# Mutating an antibody against a CsbD-like protein

The target is a bacterial CsbD-like domain-containing protein.

Target sequence: MNWDQIEGKWKQFKGSAKEQWGKLTDDDLDRVEGNKDMLAGRIQEAYGVEKEEAHRQVDEWAAGRSDM

Starting antibody Fv, with heavy (HC) and light (LC) chains each numbered sequentially: VH: QVQLVQSGAEVKKPGSSVKVSCKASGGSFSLYPIGWVRQAPGQGLEWVGSVFPLLDTTNYARKFQGRVTITADKSSNIAYMELTSLRFEDTAVYYCARRDYIFPAPDGRGPVTVKDVWGQGTTVTVSS VL: QSALTQPPSASGSPGQSVTISCTGTYNDIGSNNFVSWYQQHAGKVPKLMIFEVSKRPSGVPDRFSGSKSGNTASLTVSGLQAEDEADYYCSSESSTENTRVFGGGTKLTVL

This is the structural model for those sequences.
């Protein structure tokens, strides 16, 4: 699934994102509002990973949402 | 770990309908799409369609549009595929399948991998 | 006819390498990286060997590799072994229809 599809359905995907990134709060995920860079920024802050790694994790997670 | 168990074999007459069930156990039912793939005797794999329970969305192969309905019941963790107006060429084994993605810990390192899960198949025979 | 074109058969001797092609459209292969390869032994359910063009699921040996160039994906099986004799199917997502397509399959024979 590409990010444009996830952005439009972010409310449905927040729970899946919380399972993947358990350090993110419900408030963090609400503020993302389907913005890819915001999600990566929250991951970077919460997990102390580099910006490039946070974006890589977001890209991999997105690719896995609808692969059947 | 997720397992998919399908309903038993069916023998149907031309023009009738069949509804195959696919019960998921272990893991989260809604998290990934459930796809339906068929294989006629001696033939290749053919994608029929899918349902994504999280989004309540379906996609169907163009060939089956108008004859197939795929649903998911989140309360029972069962997906269904119904094929109507059956023809002799619909004789096949029908599989449900799901691909679970396994991510490394967010502050760890490691490759993303997958677990591909297939039901055992349901043989549908269309015979007069 | 299948939306993705594969050769109907391929063969090689033990220890050799074989490459199986999978050709589609820009919308089916060229525009995205959702190519998968499945192995199916007779009477068995399909097994995923490659996902996202070139990635291997855990437990798949590294002698199975995948690549893509333009609208053609390739599966290479190196160091052929007798147990590699099976049918192989490529699959991809259509970027415009949110549907999946399979190739017609390739019967791999180990000589």
């Amino acid at each position: 699934m590409n990010w444009d599809q996830i952005e439009g359905k972010w409310k449905q995907f927040k729970g899946s994102a919380k399972e993947q990134w358990g350090k993110l709060t419900d408030d963090d995920l609400d503020r993302v509002e389907g913005n890819k860079d915001m999600l990566a920024g929250r991951i970077q802050e919460a997990y102390g990973v580099e910006k490039e790694e946070a974006h890589r994790q977001v890209d991999e997670w997105a690719a896995g949402r609808s692969d059947m | 770990q997720v397992q998919l168990v399908q309903s038993g074999a069916e023998v149907k007459k031309p023009g009738s309908s069949v509804k195959v069930s696919c019960k998921a156990s272990g893991g989260s039912f809604s998290l990934y799409p459930i796809g339906w793939v068929r294989q006629a005797p001696g033939q290749g794999l053919e994608w029929v369609g899918s349902v994504f329970p999280l989004l309540d969305t379906t996609n169907y192969a163009r060939k089956f549009q108008g004859r197939v309905t795929i649903t998911a019941d989140k309360s029972s963790n069962i997906a269904y595929m119904e094929l109507t107006s059956l023809r002799f060429e619909d004789t096949a084994v029908y599989y449900c399948a799901r691909r679970d993605y396994i991510f490394p810990a967010p502050d760890g390192r490691g490759p993303v991998t997958v677990k591909d899960v297939w039901g055992q198949g349901t043989t549908v025979t269309v015979s007069s | 006819q299948s939306a993705l074109t594969q050769p109907p058969s391929a063969s090689g001797s033990p220890g050799q390498s074989v490459t199986i092609s999978c050709t589609g459209t820009y919308n089916d292969i060229g525009s995205n990286n959702f190519v998968s390869w499945y192995q199916q032994h007779a009477g068995k359910v399909p097994k995923l060997m490659i996902f996202e063009v070139s990635k291997r699921p855990s437990g798949v040996p590294d002698r199975f590799s995948g690549s893509k160039s333009g609208n053609t994906a390739s599966l290479t099986v190196s160091g052929l072994q007798a147990e590699d004799e099976a049918d192989y199917y490529c699959s991809s997502e259509s970027s415009t229809e949110n549907t999946r397509v399979f190739g017609g399959g390739t019967k791999l024979t180990v000589l």

All structures and outcomes here come from computational predictions, with no affinity measured.

## 1. HC p.Leu55Met

HC p.Leu55Met scores below the starting design, our first parent sequence. In CDR-H2, Leu55 rests against target Lys9, Gln12 and Phe13. Methionine is also hydrophobic, but its flexible, unbranched chain may fit this helical surface less snugly. That is an inference, since the candidate cannot be placed reliably on the target.

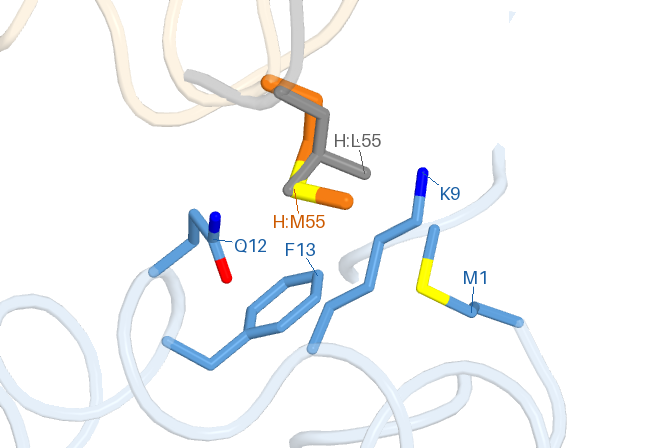
HC p.Leu55Met beside target Met1, Lys9, Gln12 and Phe13, with the old side chain gray, the new one orange and target residues blue. In every panel, a dashed line is a polar contact in that particular model; only those that persist from model to model count as bonds in the text.

## 2. HC p.Tyr32Ile, p.Phe103Tyr and p.Pro106Tyr

Together, HC p.Tyr32Ile, p.Phe103Tyr and p.Pro106Tyr bring a large predicted loss. Tyr32 in CDR-H1 hydrogen-bonds to target Arg65, which isoleucine's side chain cannot do. In CDR-H3, Phe103 lies against target Gln20, Glu60 and Trp61, and Pro106 against target Trp21 and Tyr47. With three changes and no dependable pose, the cause is unresolved.

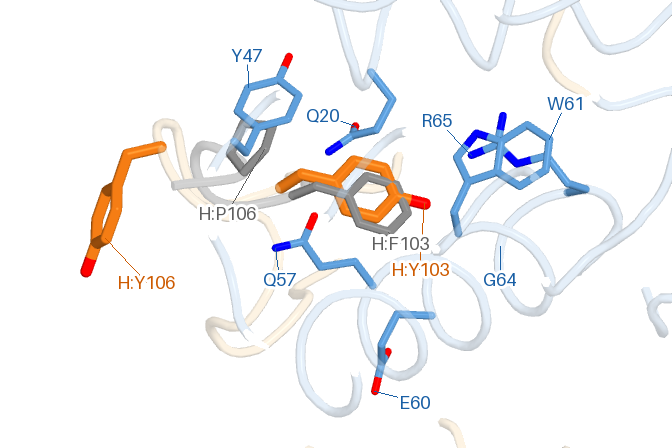
HC p.Phe103Tyr and p.Pro106Tyr overlaid on the parent's pose, near target Gln20, Tyr47, Trp61 and Arg65.

## 3. HC p.Phe103Arg

With HC p.Phe103Arg alone, predicted binding is much weaker. Arginine might seem a good partner for target Glu60, but no convincing complex emerges. A flexible, charged chain probably cannot replace the flat ring that packs against target Gln20 and Trp61.

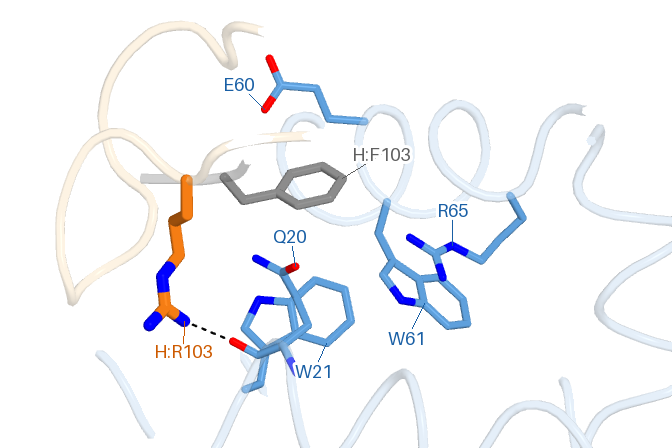
HC p.Phe103Arg near target Gln20, Glu60, Trp61 and Arg65.

## 4. HC p.Leu54Asn and p.Pro104Val, LC p.Glu52Gln

The candidate carrying HC p.Leu54Asn, HC p.Pro104Val and LC p.Glu52Gln underperforms in silico, and its pose is uncertain. HC Leu54 covers target Gln12 and Phe13, where polar asparagine would offer less hydrophobic surface. HC Pro104 and LC Glu52 only graze target Gln20 and Ala63, respectively, though replacing a proline could also loosen CDR-H3.

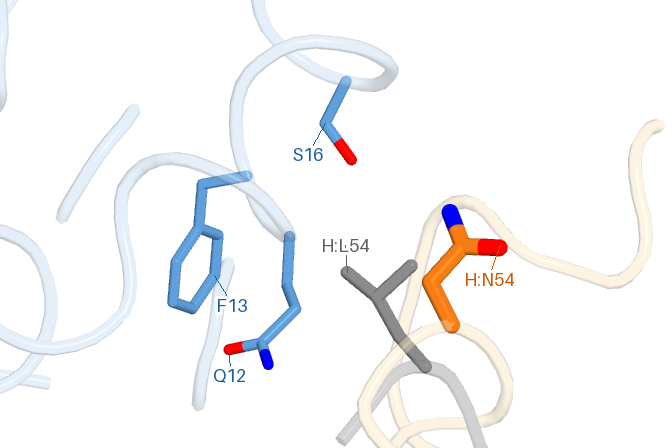
HC p.Leu54Asn near target Gln12, Phe13 and Ser16.

## 5. HC p.Phe103Ser

HC p.Phe103Ser scores far below the parent sequence and yields no trustworthy pose. Serine is too small to span target Gln20, Glu60 and Trp61. Both arginine and serine fare badly here, suggesting that the aromatic ring itself matters.

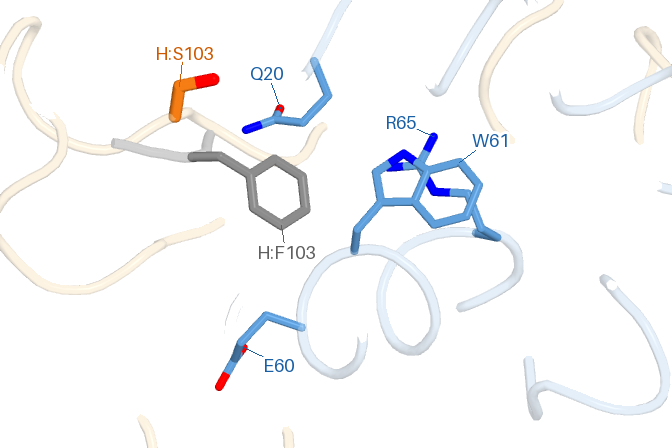
HC p.Phe103Ser overlaid on the parent's pose, beside target Gln20, Glu60, Trp61 and Arg65.

## 6. HC p.Arg99Glu

HC p.Arg99Glu produces a large predicted loss. Arg99 in CDR-H3 forms a salt bridge with Asp67 in the target's C-terminal tail. The new binding arrangement is unclear, but reversing the charge presumably turns that attraction into repulsion.

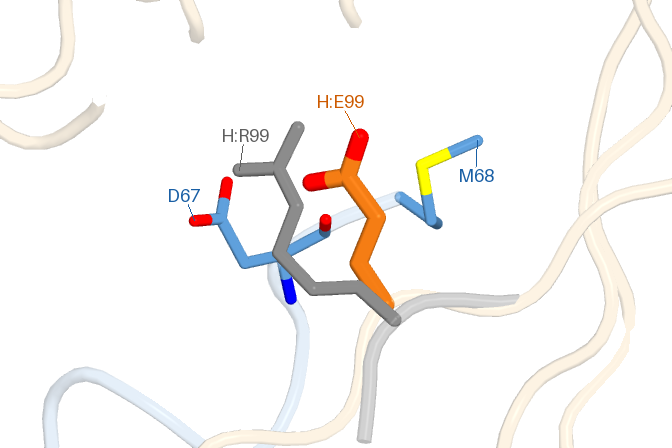
HC p.Arg99Glu overlaid on the parent's pose, beside target Asp67 and Met68.

## 7. LC p.Arg100Leu

Predicted binding is weaker with LC p.Arg100Leu. Arg100 in CDR-L3 leans on target Met68. Leucine looks like a natural neighbour for methionine, yet the candidate finds no reliable pose. Arginine's reach, or its positive charge near the acidic end of the target, may be what counts.

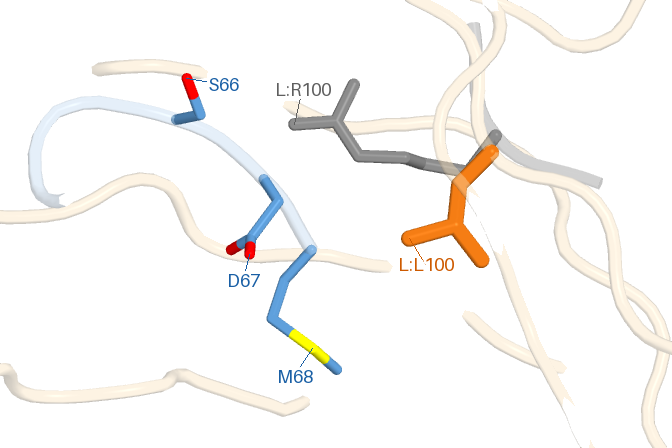
LC p.Arg100Leu near target Ser66, Asp67 and Met68.

## 8. HC p.Pro106Ile, LC p.Phe34His and p.Asn98Leu

Combining HC p.Pro106Ile with LC p.Phe34His and p.Asn98Leu gives a predicted loss and an uncertain pose. Besides packing against target Trp21 and Tyr47, HC Pro106 hydrogen-bonds through its backbone to target Gln57. Its rigid ring may hold the loop in shape for both. The two LC residues make only glancing contacts, but their contribution cannot be excluded.

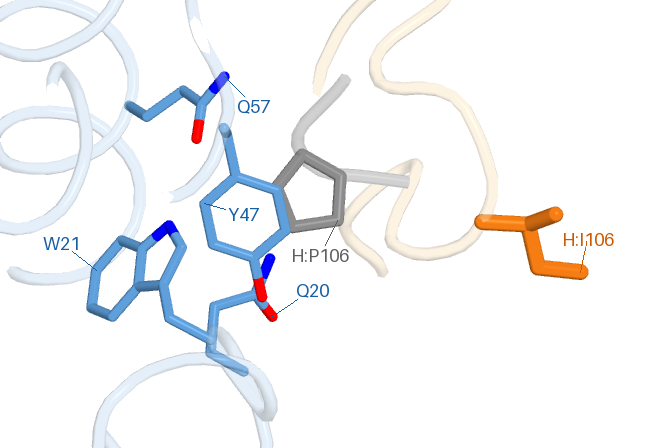
HC p.Pro106Ile overlaid on the parent's pose, near target Gln20, Trp21, Tyr47 and Gln57.

## 9. HC p.Gly35Ala, p.Phe52Leu, p.Phe103Ile and p.Pro106Lys

HC p.Gly35Ala, p.Phe52Leu, p.Phe103Ile and p.Pro106Lys together underperform badly in silico, with no credible placement. Gly35 hardly reaches target Met68, whereas Phe52 in CDR-H2 packs against target Met1, Phe13 and Arg65. Losing that ring, the ring at 103 and the proline plausibly disturbs several patches at once.

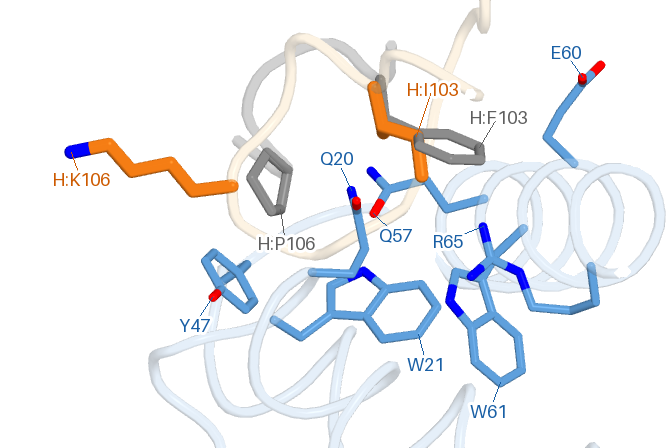
HC p.Phe103Ile and p.Pro106Lys overlaid on the parent's pose, near target Gln20, Trp21, Tyr47 and Trp61.

## 10. HC p.Leu54Ile and p.Phe103Tyr, LC p.Lys55Asn

With HC p.Leu54Ile, HC p.Phe103Tyr and LC p.Lys55Asn, the candidate scores below the parent sequence. The HC mutations are conservative, although isoleucine branches differently and may sit differently on target Phe13. Asparagine cannot keep the salt bridge from LC Lys55 in CDR-L2 to target Glu60. The pose is too uncertain to single out a cause.

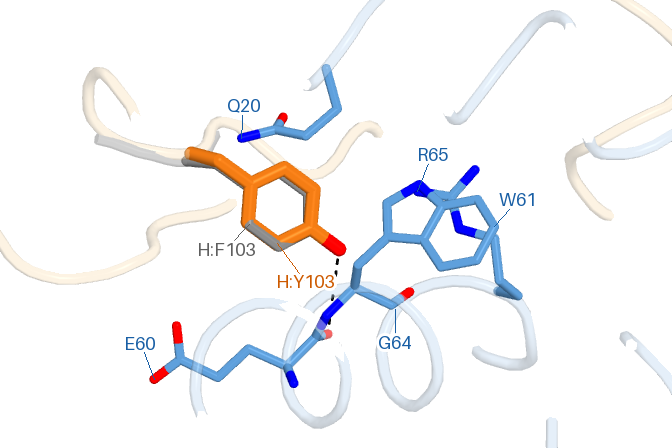
HC p.Phe103Tyr near target Gln20, Glu60, Trp61 and Arg65.

## 11. HC p.Leu55Ile, p.Asp107Glu and p.Arg109Lys

HC p.Leu55Ile, p.Asp107Glu and p.Arg109Lys deliver a predicted gain, and this candidate becomes the parent sequence. Ile55 keeps the packing on target Lys9, Gln12 and Phe13. In CDR-H3, Glu107 still touches target Tyr47 and, one carbon longer than aspartate, reaches target Lys23 to form a salt bridge. Neither residue at 109 makes a steady contact. The bridge is a plausible explanation, though it is not tested alone.

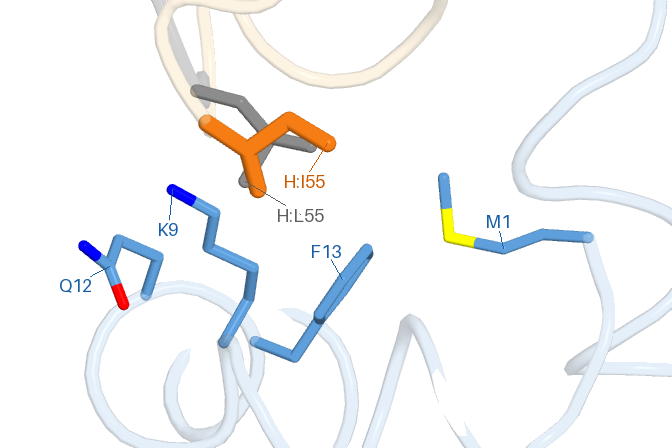
HC p.Leu55Ile beside target Met1, Lys9, Gln12 and Phe13.

## 12. HC p.Ser50Gly and p.Glu107Arg, LC p.Lys55Tyr and p.Asn98His

Predicted binding is far weaker with HC p.Ser50Gly and p.Glu107Arg plus LC p.Lys55Tyr and p.Asn98His. No reliable pose is found, but the chemistry suggests two problems: HC Arg107 would face positively charged target Lys23, and LC Tyr55 cannot form a salt bridge with target Glu60. HC Ser50 and LC Asn98 merely brush target Met68 and Gln5, respectively.

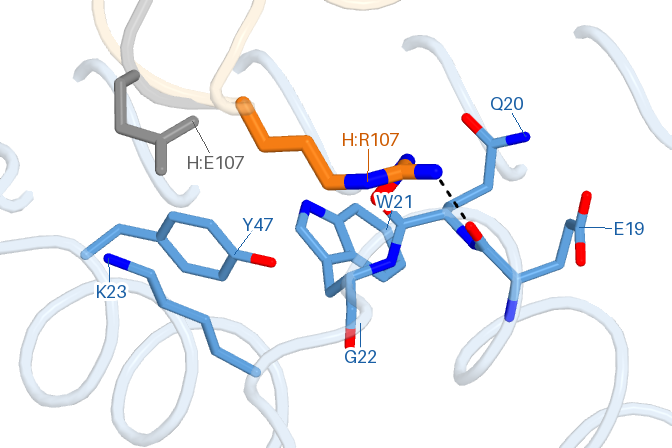
HC p.Glu107Arg near target Trp21, Lys23 and Tyr47.

## 13. HC p.Phe103Tyr, p.Pro106Leu and p.Val112His

A large predicted loss follows HC p.Phe103Tyr, p.Pro106Leu and p.Val112His, all in CDR-H3, and the pose is unresolved. Histidine adds bulk where Val112 meets target Glu60, while leucine removes proline's backbone constraint. Every candidate replacing Pro106 has scored below its parent, though always with other mutations present.

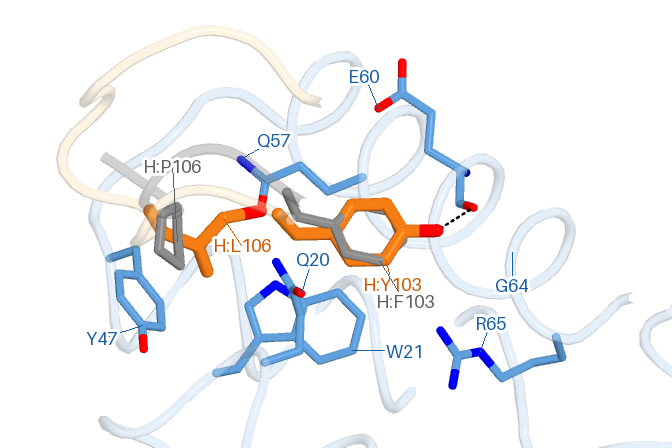
HC p.Phe103Tyr and p.Pro106Leu near target Gln20, Trp21, Tyr47 and Arg65.

## 14. HC p.Phe103Trp, LC p.Phe34Val and p.Ser36Arg

HC p.Phe103Trp with LC p.Phe34Val and p.Ser36Arg scores about level with the parent sequence, which stays unchanged. HC Trp103 preserves the aromatic packing and adds a hydrogen bond to target Gln20. In CDR-L1, Val34 gives up phenylalanine's contact with target Ala63, while Arg36 newly touches target Met68 and hydrogen-bonds to the backbone of target Asp67. Gains and losses may cancel, and extra contacts need not improve the prediction.

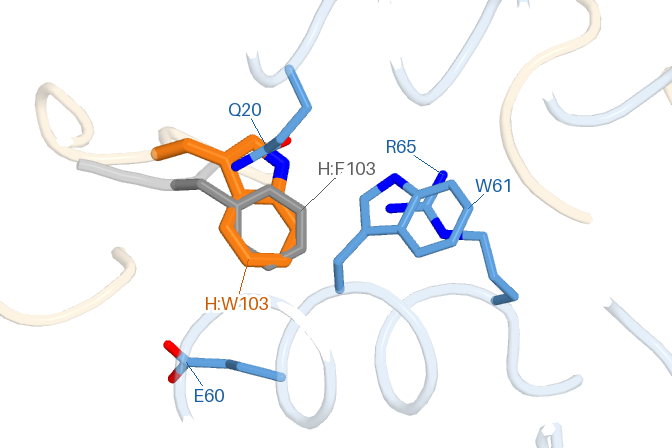
HC p.Phe103Trp beside target Gln20, Glu60, Trp61 and Arg65.

## 15. HC p.Phe103Tyr

On its own, HC p.Phe103Tyr outperforms the parent sequence in silico and is carried forward. The ring still packs against target Gln20, Glu60 and Trp61, and a new hydrogen bond, presumably through the hydroxyl, reaches target Arg65. The gain comes despite the loss of the LC Lys55 salt bridge to target Glu60. Candidates 2, 10 and 13 also contain this tyrosine, so their losses probably reflect the accompanying mutations.

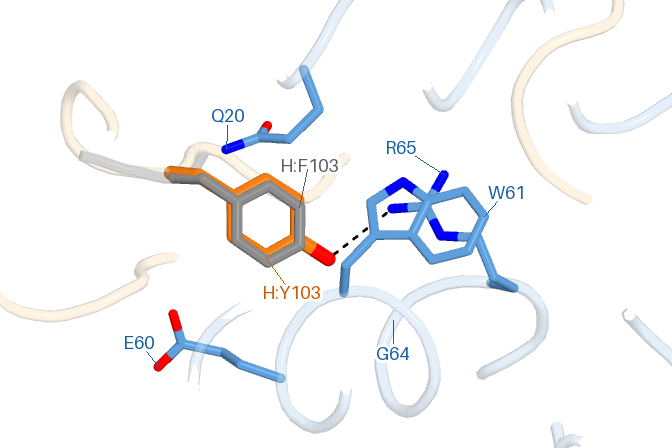
HC p.Phe103Tyr beside target Gln20, Glu60, Trp61, Gly64 and Arg65.

## 16. HC p.Tyr32Phe, p.Tyr101Glu and p.Tyr103Arg, LC p.Arg100Gln

HC p.Tyr32Phe, p.Tyr101Glu and p.Tyr103Arg with LC p.Arg100Gln score far below the parent sequence, without a dependable pose. Arginine at HC 103 has already caused a large predicted loss alone. HC Glu101 also puts an acid where tyrosine hydrogen-bonds to target Asp67. The other mutations alter residues touching target Arg65 and Met68.

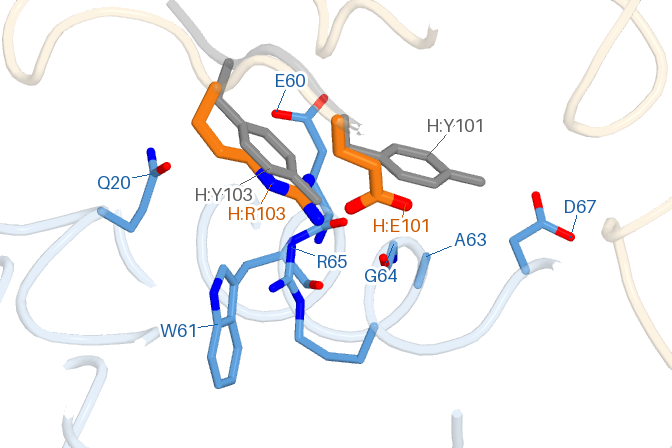
HC p.Tyr103Arg and p.Tyr101Glu overlaid on the parent's pose, near target Glu60, Trp61, Arg65 and Asp67.

## 17. HC p.Tyr101His, p.Gly108Ala and p.Val112Ala, LC p.Ser94Asp

Predicted binding is stronger with HC p.Tyr101His, p.Gly108Ala and p.Val112Ala plus LC p.Ser94Asp, and all four enter the parent sequence. HC His101 keeps the contact with target Gly64 and the hydrogen bond to target Asp67. At HC 112, packing on target Glu60 gives way to a backbone hydrogen bond. HC Ala108 and LC Asp94 make no steady contacts.

Nearby, HC Lys109 now touches target Glu53, the HC Gly110 backbone bonds to target Arg56, and HC Arg99 gains a bond to the target Asp67 backbone. CDR-H3 may be settling closer to the helix, though no single mutation can take the credit.

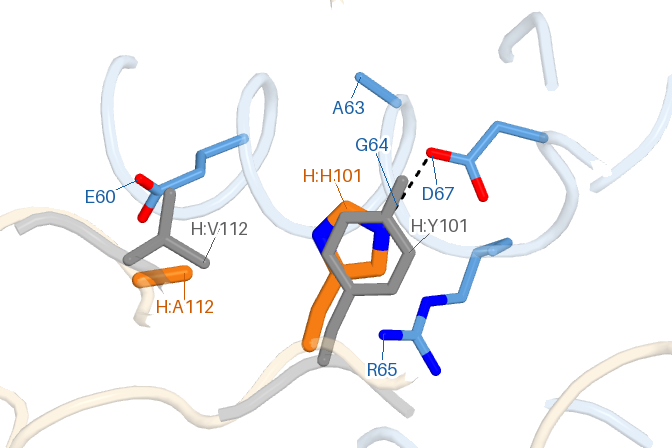
HC p.Tyr101His and p.Val112Ala near target Glu60, Gly64 and Asp67.

## 18. HC p.Leu31Arg, p.Leu54Arg and p.Gly110Tyr, LC p.Glu52Asp

HC p.Leu31Arg, p.Leu54Arg and p.Gly110Tyr with LC p.Glu52Asp give a large predicted loss. Both arginines form salt bridges with target Glu19, and HC Arg54 hydrogen-bonds to target Ser16. However, the leucines' packing on target Ser16 and Phe13 disappears, as do the contacts of HC Tyr32 with target Arg65 and HC Phe52 with target Ser66. HC Tyr110 keeps the backbone bond to target Arg56, and LC Asp52 avoids glutamate's close approach to target Asp67. The new bridges, probably exposed to water, seem a poor trade for the packing.

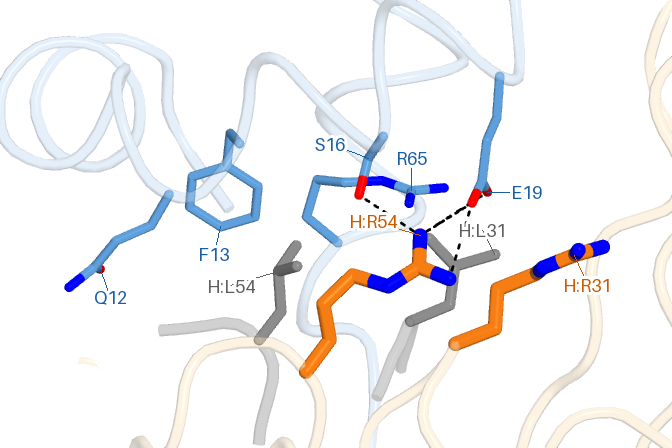
HC p.Leu54Arg and p.Leu31Arg near target Phe13, Ser16, Glu19 and Arg65.

## What the predictions favor

Candidate 17 is the best overall, combining the mutations of candidates 11, 15 and 17. It scores far above the starting design, with moderate confidence in its predicted interface.

Final sequence: VH: QVQLVQSGAEVKKPGSSVKVSCKASGGSFSLYPIGWVRQAPGQGLEWVGSVFPLIDTTNYARKFQGRVTITADKSSNIAYMELTSLRFEDTAVYYCARRDHIYPAPEAKGPATVKDVWGQGTTVTVSS VL: QSALTQPPSASGSPGQSVTISCTGTYNDIGSNNFVSWYQQHAGKVPKLMIFEVSKRPSGVPDRFSGSKSGNTASLTVSGLQAEDEADYYCSSEDSTENTRVFGGGTKLTVL

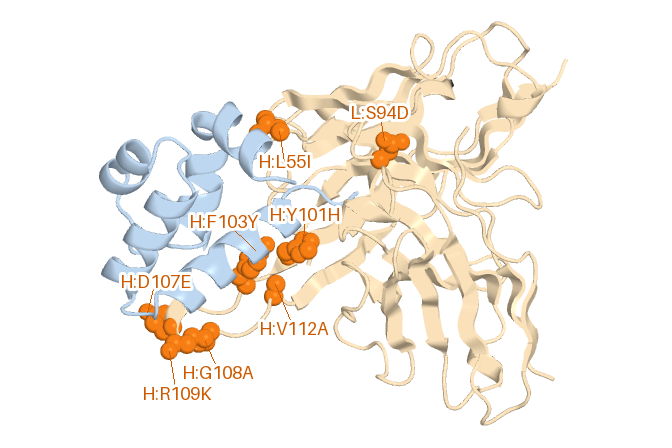
The final complex, with the target pale blue, the binder pale orange and side chains that differ from the start as orange spheres.

The clearest predicted preferences come from single mutations. HC 103 calls for an aromatic ring against target Gln20, Glu60 and Trp61, preferably tyrosine, which also bonds to target Arg65. At the target's Asp67 and Met68, arginine is favored at both HC 99 and LC 100.

Mostly on evidence from combined mutations, the predictions also favor hydrophobic HC Phe52, Leu54 and Ile55 around target Phe13, and HC Pro106 against target Trp21 and Tyr47. HC Glu107 suits target Lys23, a hydrogen-bonding ring at HC 101 suits target Asp67, and small HC Ala112 fits beside target Glu60.

They argue against arginine or serine at HC 103, methionine at HC 55, acids facing target Asp67, and trading hydrophobic packing for surface salt bridges.